Side-chain swaps in a minibinder for a Saccharopolyspora DUF3558 protein

The target was a DUF3558 domain-containing protein from Saccharopolyspora.

Target sequence: MLKRGAILGASLAMTALLAACGSQTPDTGGEQSPETAQTESGSQISNPKDAAAVPPCDFLSAESASKLGLNPQGTDSSDSISRSCGWYTPDERDRLALGEIANRPLSSYLDNRSQFADFEELTIAGHPAVRANRNDPKELGTCSIFLATKDDQILSSMASRFDKTNDPCGLAQQALEAAVPSLPAAK

Starting binder sequence: MFFMKVTKKEAIKYLKEEGGLSDEEIEEILSKDPGVEEAEEVYLIIQYGTPPKPNKYEVKKQKLP

Co-folded model of the target and the binder:
């Protein structure tokens, strides 16, 4: 008898009027503003960098290369498309390359994402970037990441791991995290 | 341009499946470096085109300088 008496007061509290309250959140306001996603979609670059001002084999210092498990000295691998440098591991089975590509907007990748079996938008060192690979990185142990240093300039990071159980994308991203902060500011 | 060390079998698989190259195109690429003929491991070299342009490929026995 007395055990039940105390319960009655609580039932009223339901006031399930809560039901009424719960129904009226117009847009789960606590919502994040849609602008958060929209603000970043424009590939805005708050601290533009100029990779063209740096010799390619200076994109990673000897210290940074060593910290990544790479030989401290890279080898220039520039071609008609990019100014680039490559660093091998000591056993020469793995490689990381950084390349500056002039006159290439990040939209070249974003507008053609259907060509890439592996595609993801990223932010690396405060810059918009994409991981974009025509093959699955896990199959051949390769990963390419393209970062916008400024409008119309890409710094590419490409890693190859001979042992396919190793993570090439992690290496490619770590190289960008090491290289980008050291680039000179763009005008 | 990207350089990766792979087995020759993996290079051929990449050229065929991802590169879309015919057997004849692959043989032409492999034949450009005589050192590749007897190799088990090679360097696959990829010059990435600006999408949607296609990539260009080379296969070599020696790493680049």
């Amino acid at each position: 008898m007395l055990k039940r008496g105390a319960i009655l007061g609580a039932s009223l509290a339901m006031t399930a009027l809560l039901a009424a309250c719960g129904s009226q959140t117009p847009d789960t306001g606590g919502e994040q503003s849609p602008e958060t996603a929209q603000t970043e979609s424009g590939s805005q670059i708050s601290n533009p960098k100029d990779a063209a001002a740096v010799p390619p084999c200076d994109f990673l210092s000897a210290e940074s290369a060593s910290k990544l498990g790479l030989n401290p000295q890279g080898t220039d691998s520039s071609d008609s498309i990019s100014r680039s440098c490559g660093w091998y591991t000591p056993d020469e089975r793995d490689r990381l390359a950084l390349g500056e590509i002039a006159n290439r907007p990040l939209s070249s990748y974003l507008d053609n994402r259907s060509q890439f079996a592996d595609f993801e938008e990223l932010t690396i060192a405060g810059h918009p970037a994409v991981r974009a690979n025509r093959n699955d990185p896990k199959e051949l142990g390769t990963c390419s990441i393209f970062l916008a240093t400024k409008d119309d300039q890409i710094l590419s990071s490409m890693a190859s791991r001979f042992d396919k159980t190793n993570d090439p994308c992690g290496l490619a991203q770590q190289a960008l995290e090491a290289a980008v902060p050291s680039l000179p500011a763009a005008k | 341009m990207f350089f990766m060390k792979v087995t020759k079998k993996e290079a051929i698989k990449y050229l065929k499946e991802e590169g879309g190259l015919s057997d004849e195109e692959i043989e032409e690429i492999l034949s450009k470096d005589p050192g590749v003929e007897e190799a088990e491991e090679v360097y696959l070299i990829i010059q990435y085109g600006t999408p949607p342009k296609p990539n260009k490929y080379e296969v070599k026995k020696q790493k680049l300088p």

Every structure and outcome described here reflects how a predictive model saw the interface, and none was measured in a laboratory.

Candidate 1. The swaps M1I/E41R weakened the modelled interaction relative to the starting binder, which remained the working design. Binder M1 had rested against target D79, while E41, on the second strand, had formed a salt bridge with target R93 and touched F162. The candidate could not be placed reliably on the target. An arginine facing R93 would probably turn attraction into repulsion, although the effects of the two swaps could not be separated.

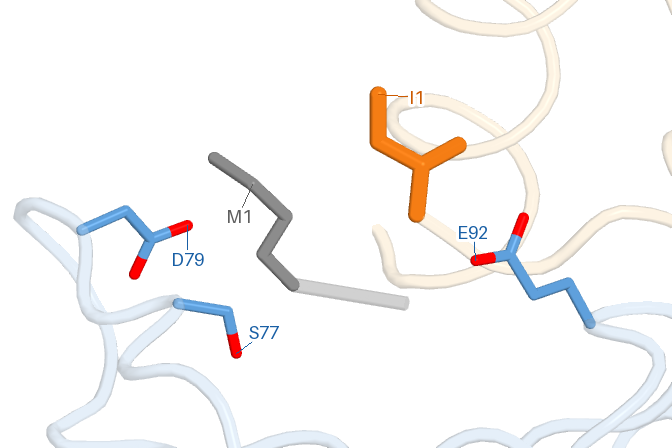
M1I overlaid on the earlier design's pose, with the old side chain in gray, the new one in orange and target S77, D79 and E92 in blue. Throughout, dashed lines are the polar contacts of just the one model drawn; the description keeps to bonds found in a majority of the models.

Candidate 2. V6N was disfavored by the calculation. Binder V6, on the first strand, had only grazed target F162 and K164, yet with asparagine the binding mode became uncertain. Such light contacts explain little. Valine suits a β-strand much better than asparagine does, so the cost may have lain in the binder's own fold.

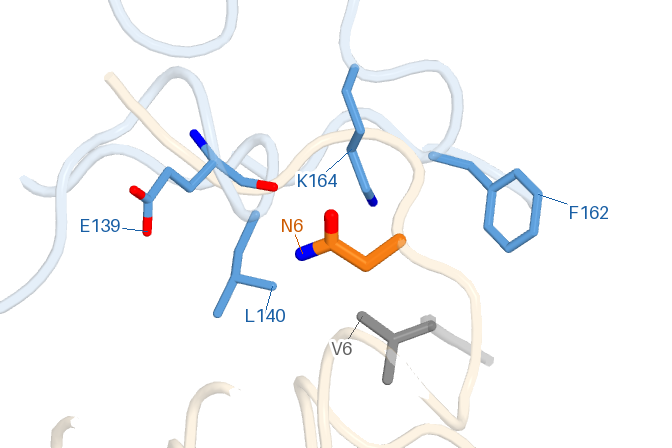
V6N overlaid on the earlier pose, with target E139, L140, F162 and K164.

Candidate 3. With M4L/T7W, the modelled interaction grew weaker. In the binder's first strand, M4 had lain against target L140 and T142, and T7 had brushed target F162. No dependable complex emerged after the swaps. Branched leucine may have fitted less well than flexible methionine, or tryptophan may have been too bulky.

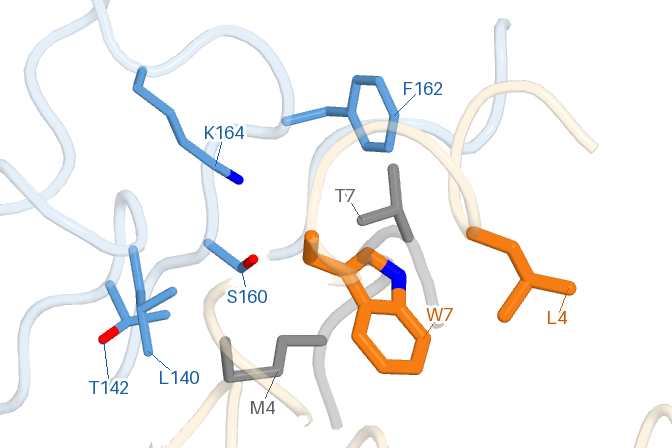
M4L/T7W overlaid on the earlier pose, with target L140, T142, S160, F162 and K164.

Candidate 4. The calculation disfavored M1Y/E18G. Binder M1 had contacted target D79, and E18, in the first helix, had leaned on target R134 and N135. The new arrangement was too uncertain to interpret. Glycine removes a side chain and tends to destabilize helices, which offers one explanation, but the aromatic ring at position 1 could also have contributed.

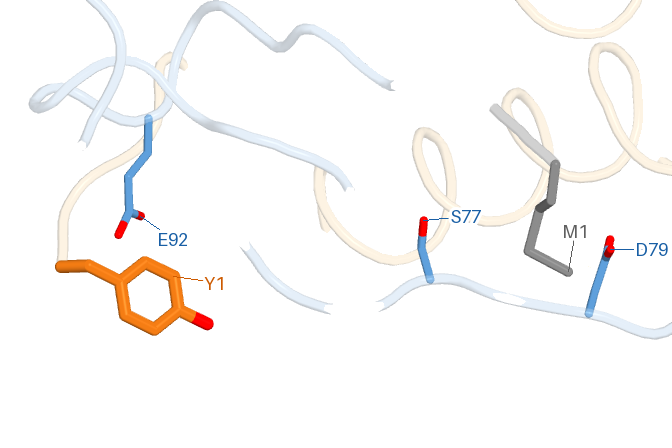
M1Y overlaid on the earlier pose, with target S77, D79 and E92.

Candidate 5. Y43F left the modelled interaction essentially unchanged and was not kept. On the binder's second strand, tyrosine had made marginal contact with target Y88 and E92, and phenylalanine retained only a light touch on Y88. The hydroxyl group therefore seemed to contribute little.

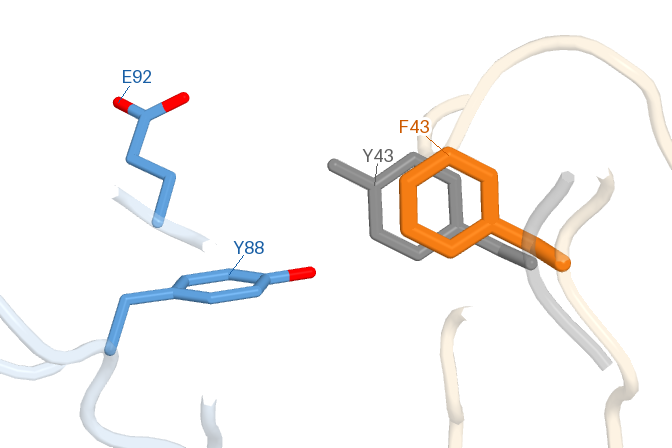
Y43F shown with target Y88 and E92.

Candidate 6. E18V strengthened the modelled interaction and entered the working design. Valine sat against target R134 and N135, just as glutamate had, while elsewhere binder Q47 lost its hydrogen bond to target D79. A negative charge was apparently unnecessary at position 18, even beside an arginine, but the contacts did not explain the gain.

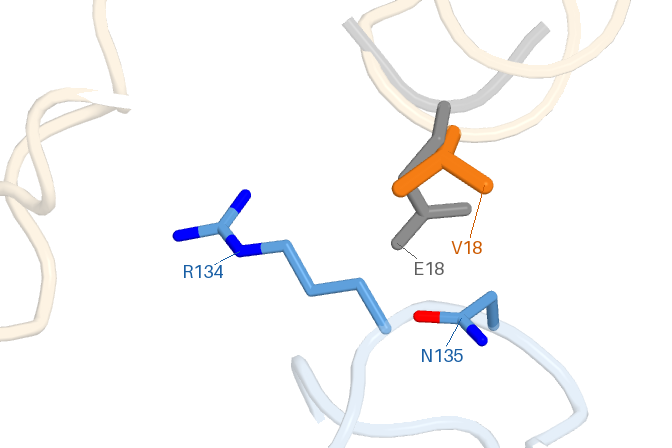
E18V shown with target R134 and N135.

Candidate 7. K63P made the modelled interaction much weaker. From a binder loop, K63 had lain against target Y88 and formed a salt bridge with E92. Lysine suits such a pair, offering a hydrocarbon stem to the ring and a positive tip to the carboxylate. Proline has neither the reach nor the charge and also constrains the backbone, which may be why the candidate found no convincing position on the target.

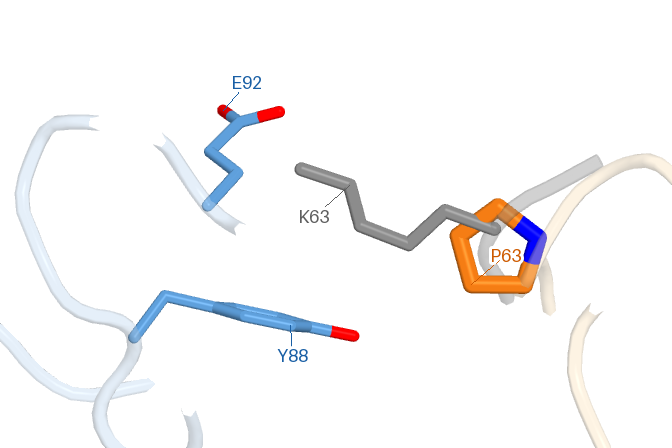
K63P overlaid on the earlier pose, with target Y88 and E92.

Candidate 8. N55W was strongly disfavored by the calculation. This binder loop residue had made only glancing contact with target R134, yet its replacement left the whole complex in doubt. The lost contact hardly accounts for so large an effect. Possibly the loop needed a conformation accessible to asparagine, or had no room for an indole ring.

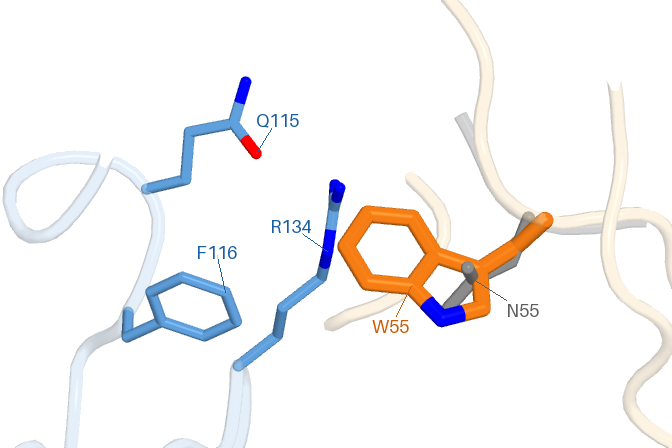
N55W overlaid on the earlier pose, with target Q115, F116 and R134.

Candidate 9. After E41Q, the modelled interaction weakened sharply. Binder E41 had paired with target R93 and rested on F162, whereas the glutamine variant had no trustworthy placement. Glutamine preserves the approximate size and shape of glutamate while removing its charge, so the salt bridge was probably what mattered. The charge reversal in candidate 1 was consistent with this reading.

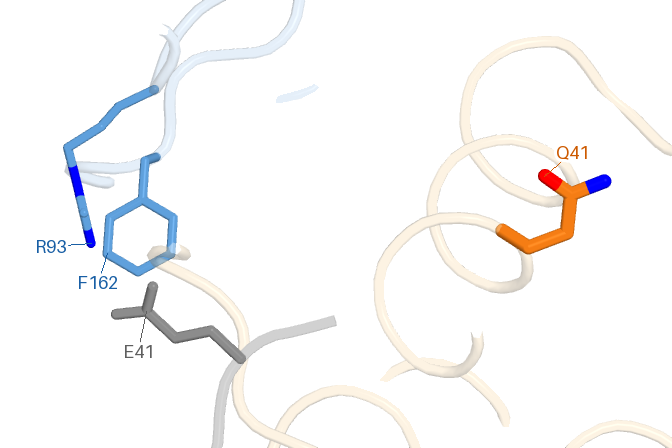
E41Q overlaid on the earlier pose, with target R93 and F162.

Candidate 10. The calculation heavily disfavored K13H. In the working design, K13 reached from the binder's first helix to form a salt bridge with target E139. With histidine, the prediction settled on no clear binding mode. Being shorter and mostly uncharged at neutral pH, histidine was probably a poor partner for that glutamate.

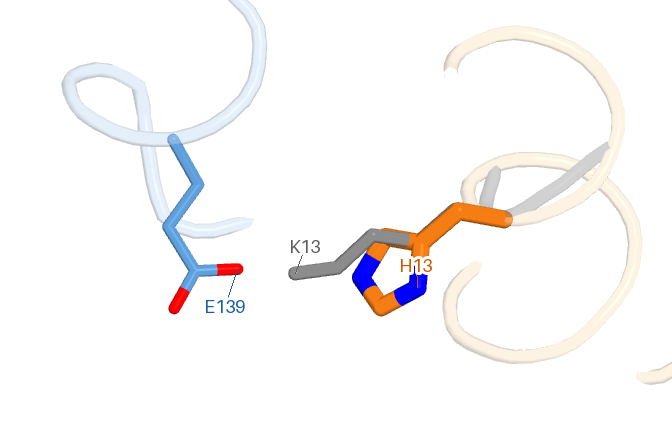
K13H overlaid on the earlier pose, with target E139.

Candidate 11. P52I/K53Y gave a far weaker modelled interaction. Both binder loop residues had been peripheral, with P52 skimming target N112 and Q115, and K53 just reaching target R134. The new contacts could not be assigned reliably. Losing proline may have loosened the loop, but the tyrosine could equally have been responsible.

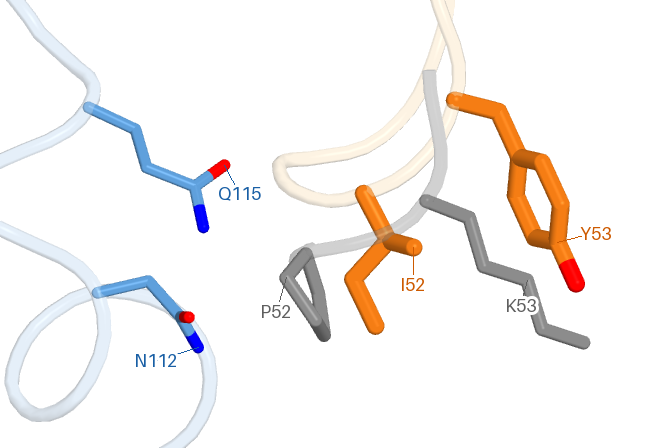
P52I/K53Y shown with target N112 and Q115.

Candidate 12. Y43E made the modelled interaction much stronger and joined E18V in the working design. Where tyrosine had merely brushed target Y88 and E92, glutamate formed a salt bridge with target R95. The binder's second strand now presented E41 and E43 to target R93 and R95, respectively. Elsewhere, the backbone of binder M1 gained hydrogen bonds to target S77 and S84, and binder F3 stopped resting against R95. Since phenylalanine at position 43 had made little difference, the new charge pair was the likeliest source of the gain.

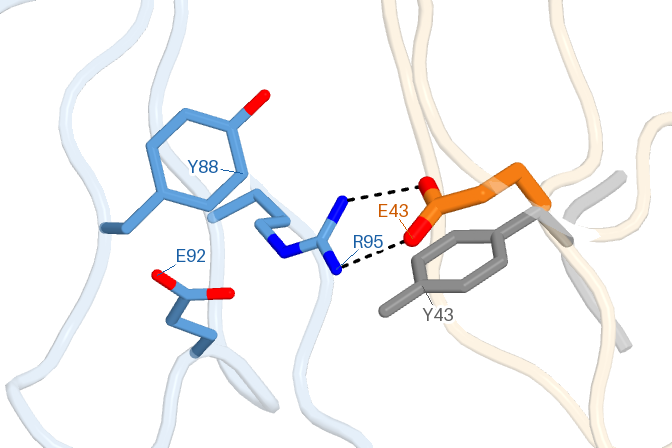
Y43E shown with target Y88, E92 and R95.

Candidate 13. Y48P/G49Q was favored by the calculation, and both loop swaps were carried forward. Binder Y48 had touched target M158 and made hydrogen bonds to S144 and, through its backbone, R104. Proline gave up those bonds but nestled among the nonpolar target residues I81, I101 and M158. Binder G49 had scarcely reached R104, whereas glutamine lay against target F116, R134 and F146, hydrogen-bonded to R134 and made a backbone hydrogen bond to Y109. Nearby, binder I46 gained contact with M158, and binder P51 gained a backbone hydrogen bond to R104 as T50 lost a bond to that residue. Fuller coverage of this largely hydrophobic patch plausibly outweighed the losses, although neither swap was tested alone.

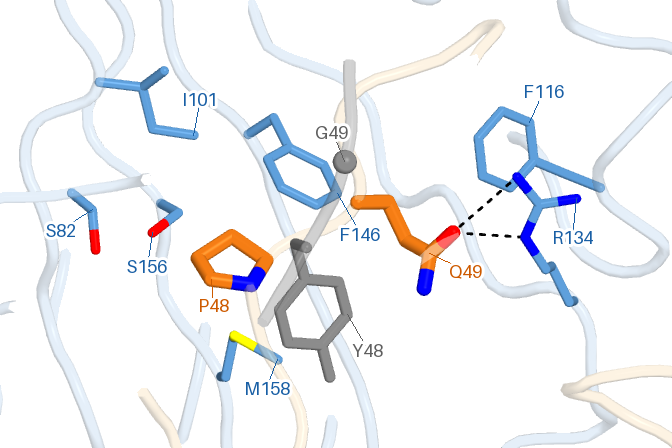
Y48P/G49Q shown with target residues including I101, F116, R134, F146 and M158.

Candidate 14. With P48F/Q49T, the modelled interaction became much weaker. Binder F48 touched target F146 and M158 but lacked proline's contacts with I81 and I101. Binder T49 lost glutamine's contacts with target Y109, F116, R134 and F146. Both new residues made backbone hydrogen bonds to target R104, which apparently did not compensate. The salt bridge from binder E43 to target R95 also disappeared, although binder K13 regained its bridge to target E139, so the effects seemed to extend beyond the loop.

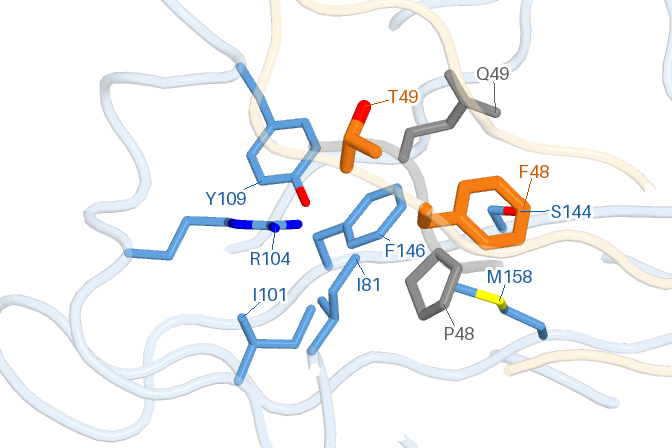
P48F/Q49T shown with target residues including I81, I101, R104, Y109, F146 and M158.

Candidate 15. K5A/K13N was disfavored by a wide margin in the calculation. Binder K5, on the first strand, had lain against target F162 while close to the like charge of R95, and binder K13 at this stage rested on target L140. The candidate could not be positioned with any certainty. Any relief of repulsion was perhaps outweighed by losing the long lysine stems, which can serve as nonpolar contact surfaces. The share of each swap remained unknown.

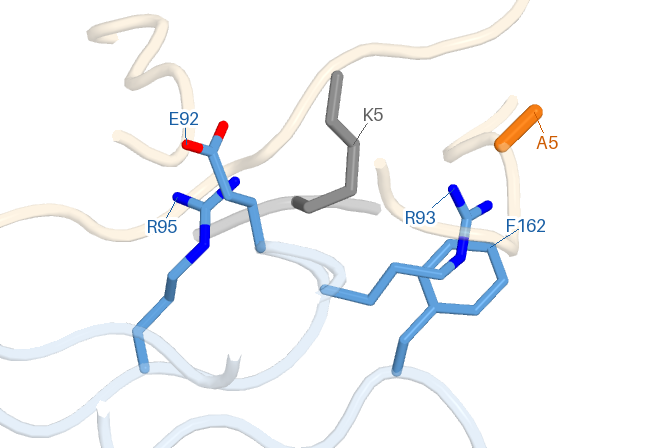
K5A overlaid on the earlier pose, with target E92, R93, R95 and F162.

Candidate 16. Q47M/Q49R weakened the modelled interaction, and the binder shifted on the target. Binder M47 kept contact with target D79 and I81 but lost glutamine's hydrogen bond to D79. Binder R49 left the site formed by target Y109, F116, R134 and F146 and only grazed I81 and R104. Repulsion from R134 may have displaced the arginine, though the missing hydrogen bond at position 47 could also have mattered.

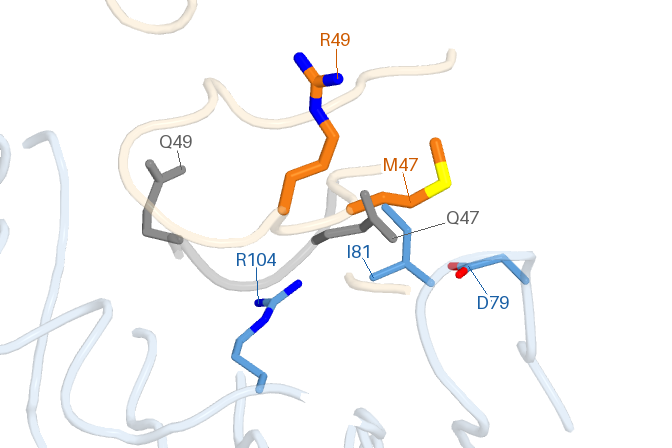
Q47M/Q49R with target D79, I81 and R104, the old binder overlaid on the new pose.

Candidate 17. The reversal V18E made no appreciable difference to the modelled interaction, so valine stayed. Glutamate kept the contacts with target R134 and N135 and added hydrogen bonds to their backbone, and binder K13 paired with target E139. Meanwhile, binder I46 lost contact with target M158, P48 with target I101, and Q49 lost its backbone bond to target Y109. Gains and losses may have cancelled. The advantage of valine in candidate 6 thus appeared to depend on the surrounding sequence.

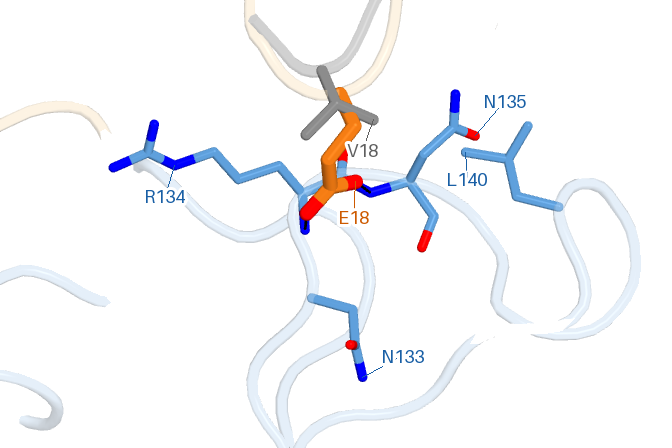
V18E shown with target N133, R134, N135 and L140.

Candidate 18. V6T/Q49T was disfavored by the calculation and set aside. Binder V6 had lightly touched target F162 and K164, whereas T6 made no consistent contact. Binder T49 exchanged glutamine's interactions with target Y109, F116, R134 and F146 for a backbone hydrogen bond to R104. The same exchange had occurred in candidate 14, suggesting that threonine was too short for this site, although a second swap accompanied it each time.

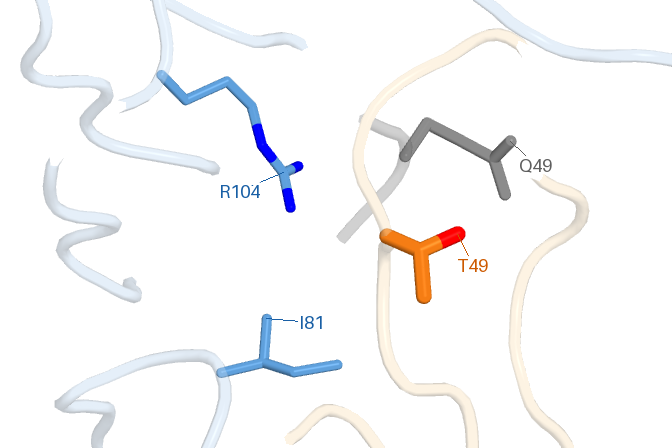
Q49T with target I81 and R104, the old binder overlaid on the new pose.

The best design overall was candidate 13, which carried E18V/Y43E/Y48P/G49Q. Its interface was predicted with confidence, and its modelled interaction was much stronger than that of the starting binder.

Final binder sequence: MFFMKVTKKEAIKYLKEVGGLSDEEIEEILSKDPGVEEAEEVELIIQPQTPPKPNKYEVKKQKLP

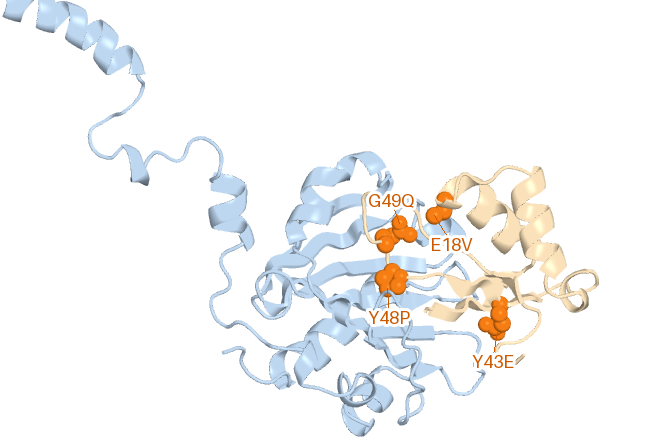
The whole final complex, with the target in pale blue, the binder in pale orange and side chains that differ from the start as orange spheres.

Against this target, the predictions most clearly favored acidic side chains at binder positions 41 and 43, facing target R93 and R95. They also favored lysine at 63, beside target Y88 and E92, and at 13, near target E139 and L140. In the binder loop, the preferred combination was a hydrogen-bonding glutamine at 47 for target D79, a compact proline at 48 for target I81, I101 and M158, and a long, neutral glutamine at 49 for target F116, R134 and F146. Binder F2 and M4 supplied nonpolar contact around target M158 and T142, and binder E10 paired with target K164, though none was tested alone. Position 18 accepted valine or glutamate in the final setting.

The predictions argued against removing the charge at binder position 41 and against histidine at 13 or proline at 63. Paired swaps also cast doubt on threonine or arginine at 49. Light contact did not mean that a position was free to change: asparagine at 6 and tryptophan at 55 were both disfavored, whereas position 43 repaid a swap that gave a nearby target charge a partner.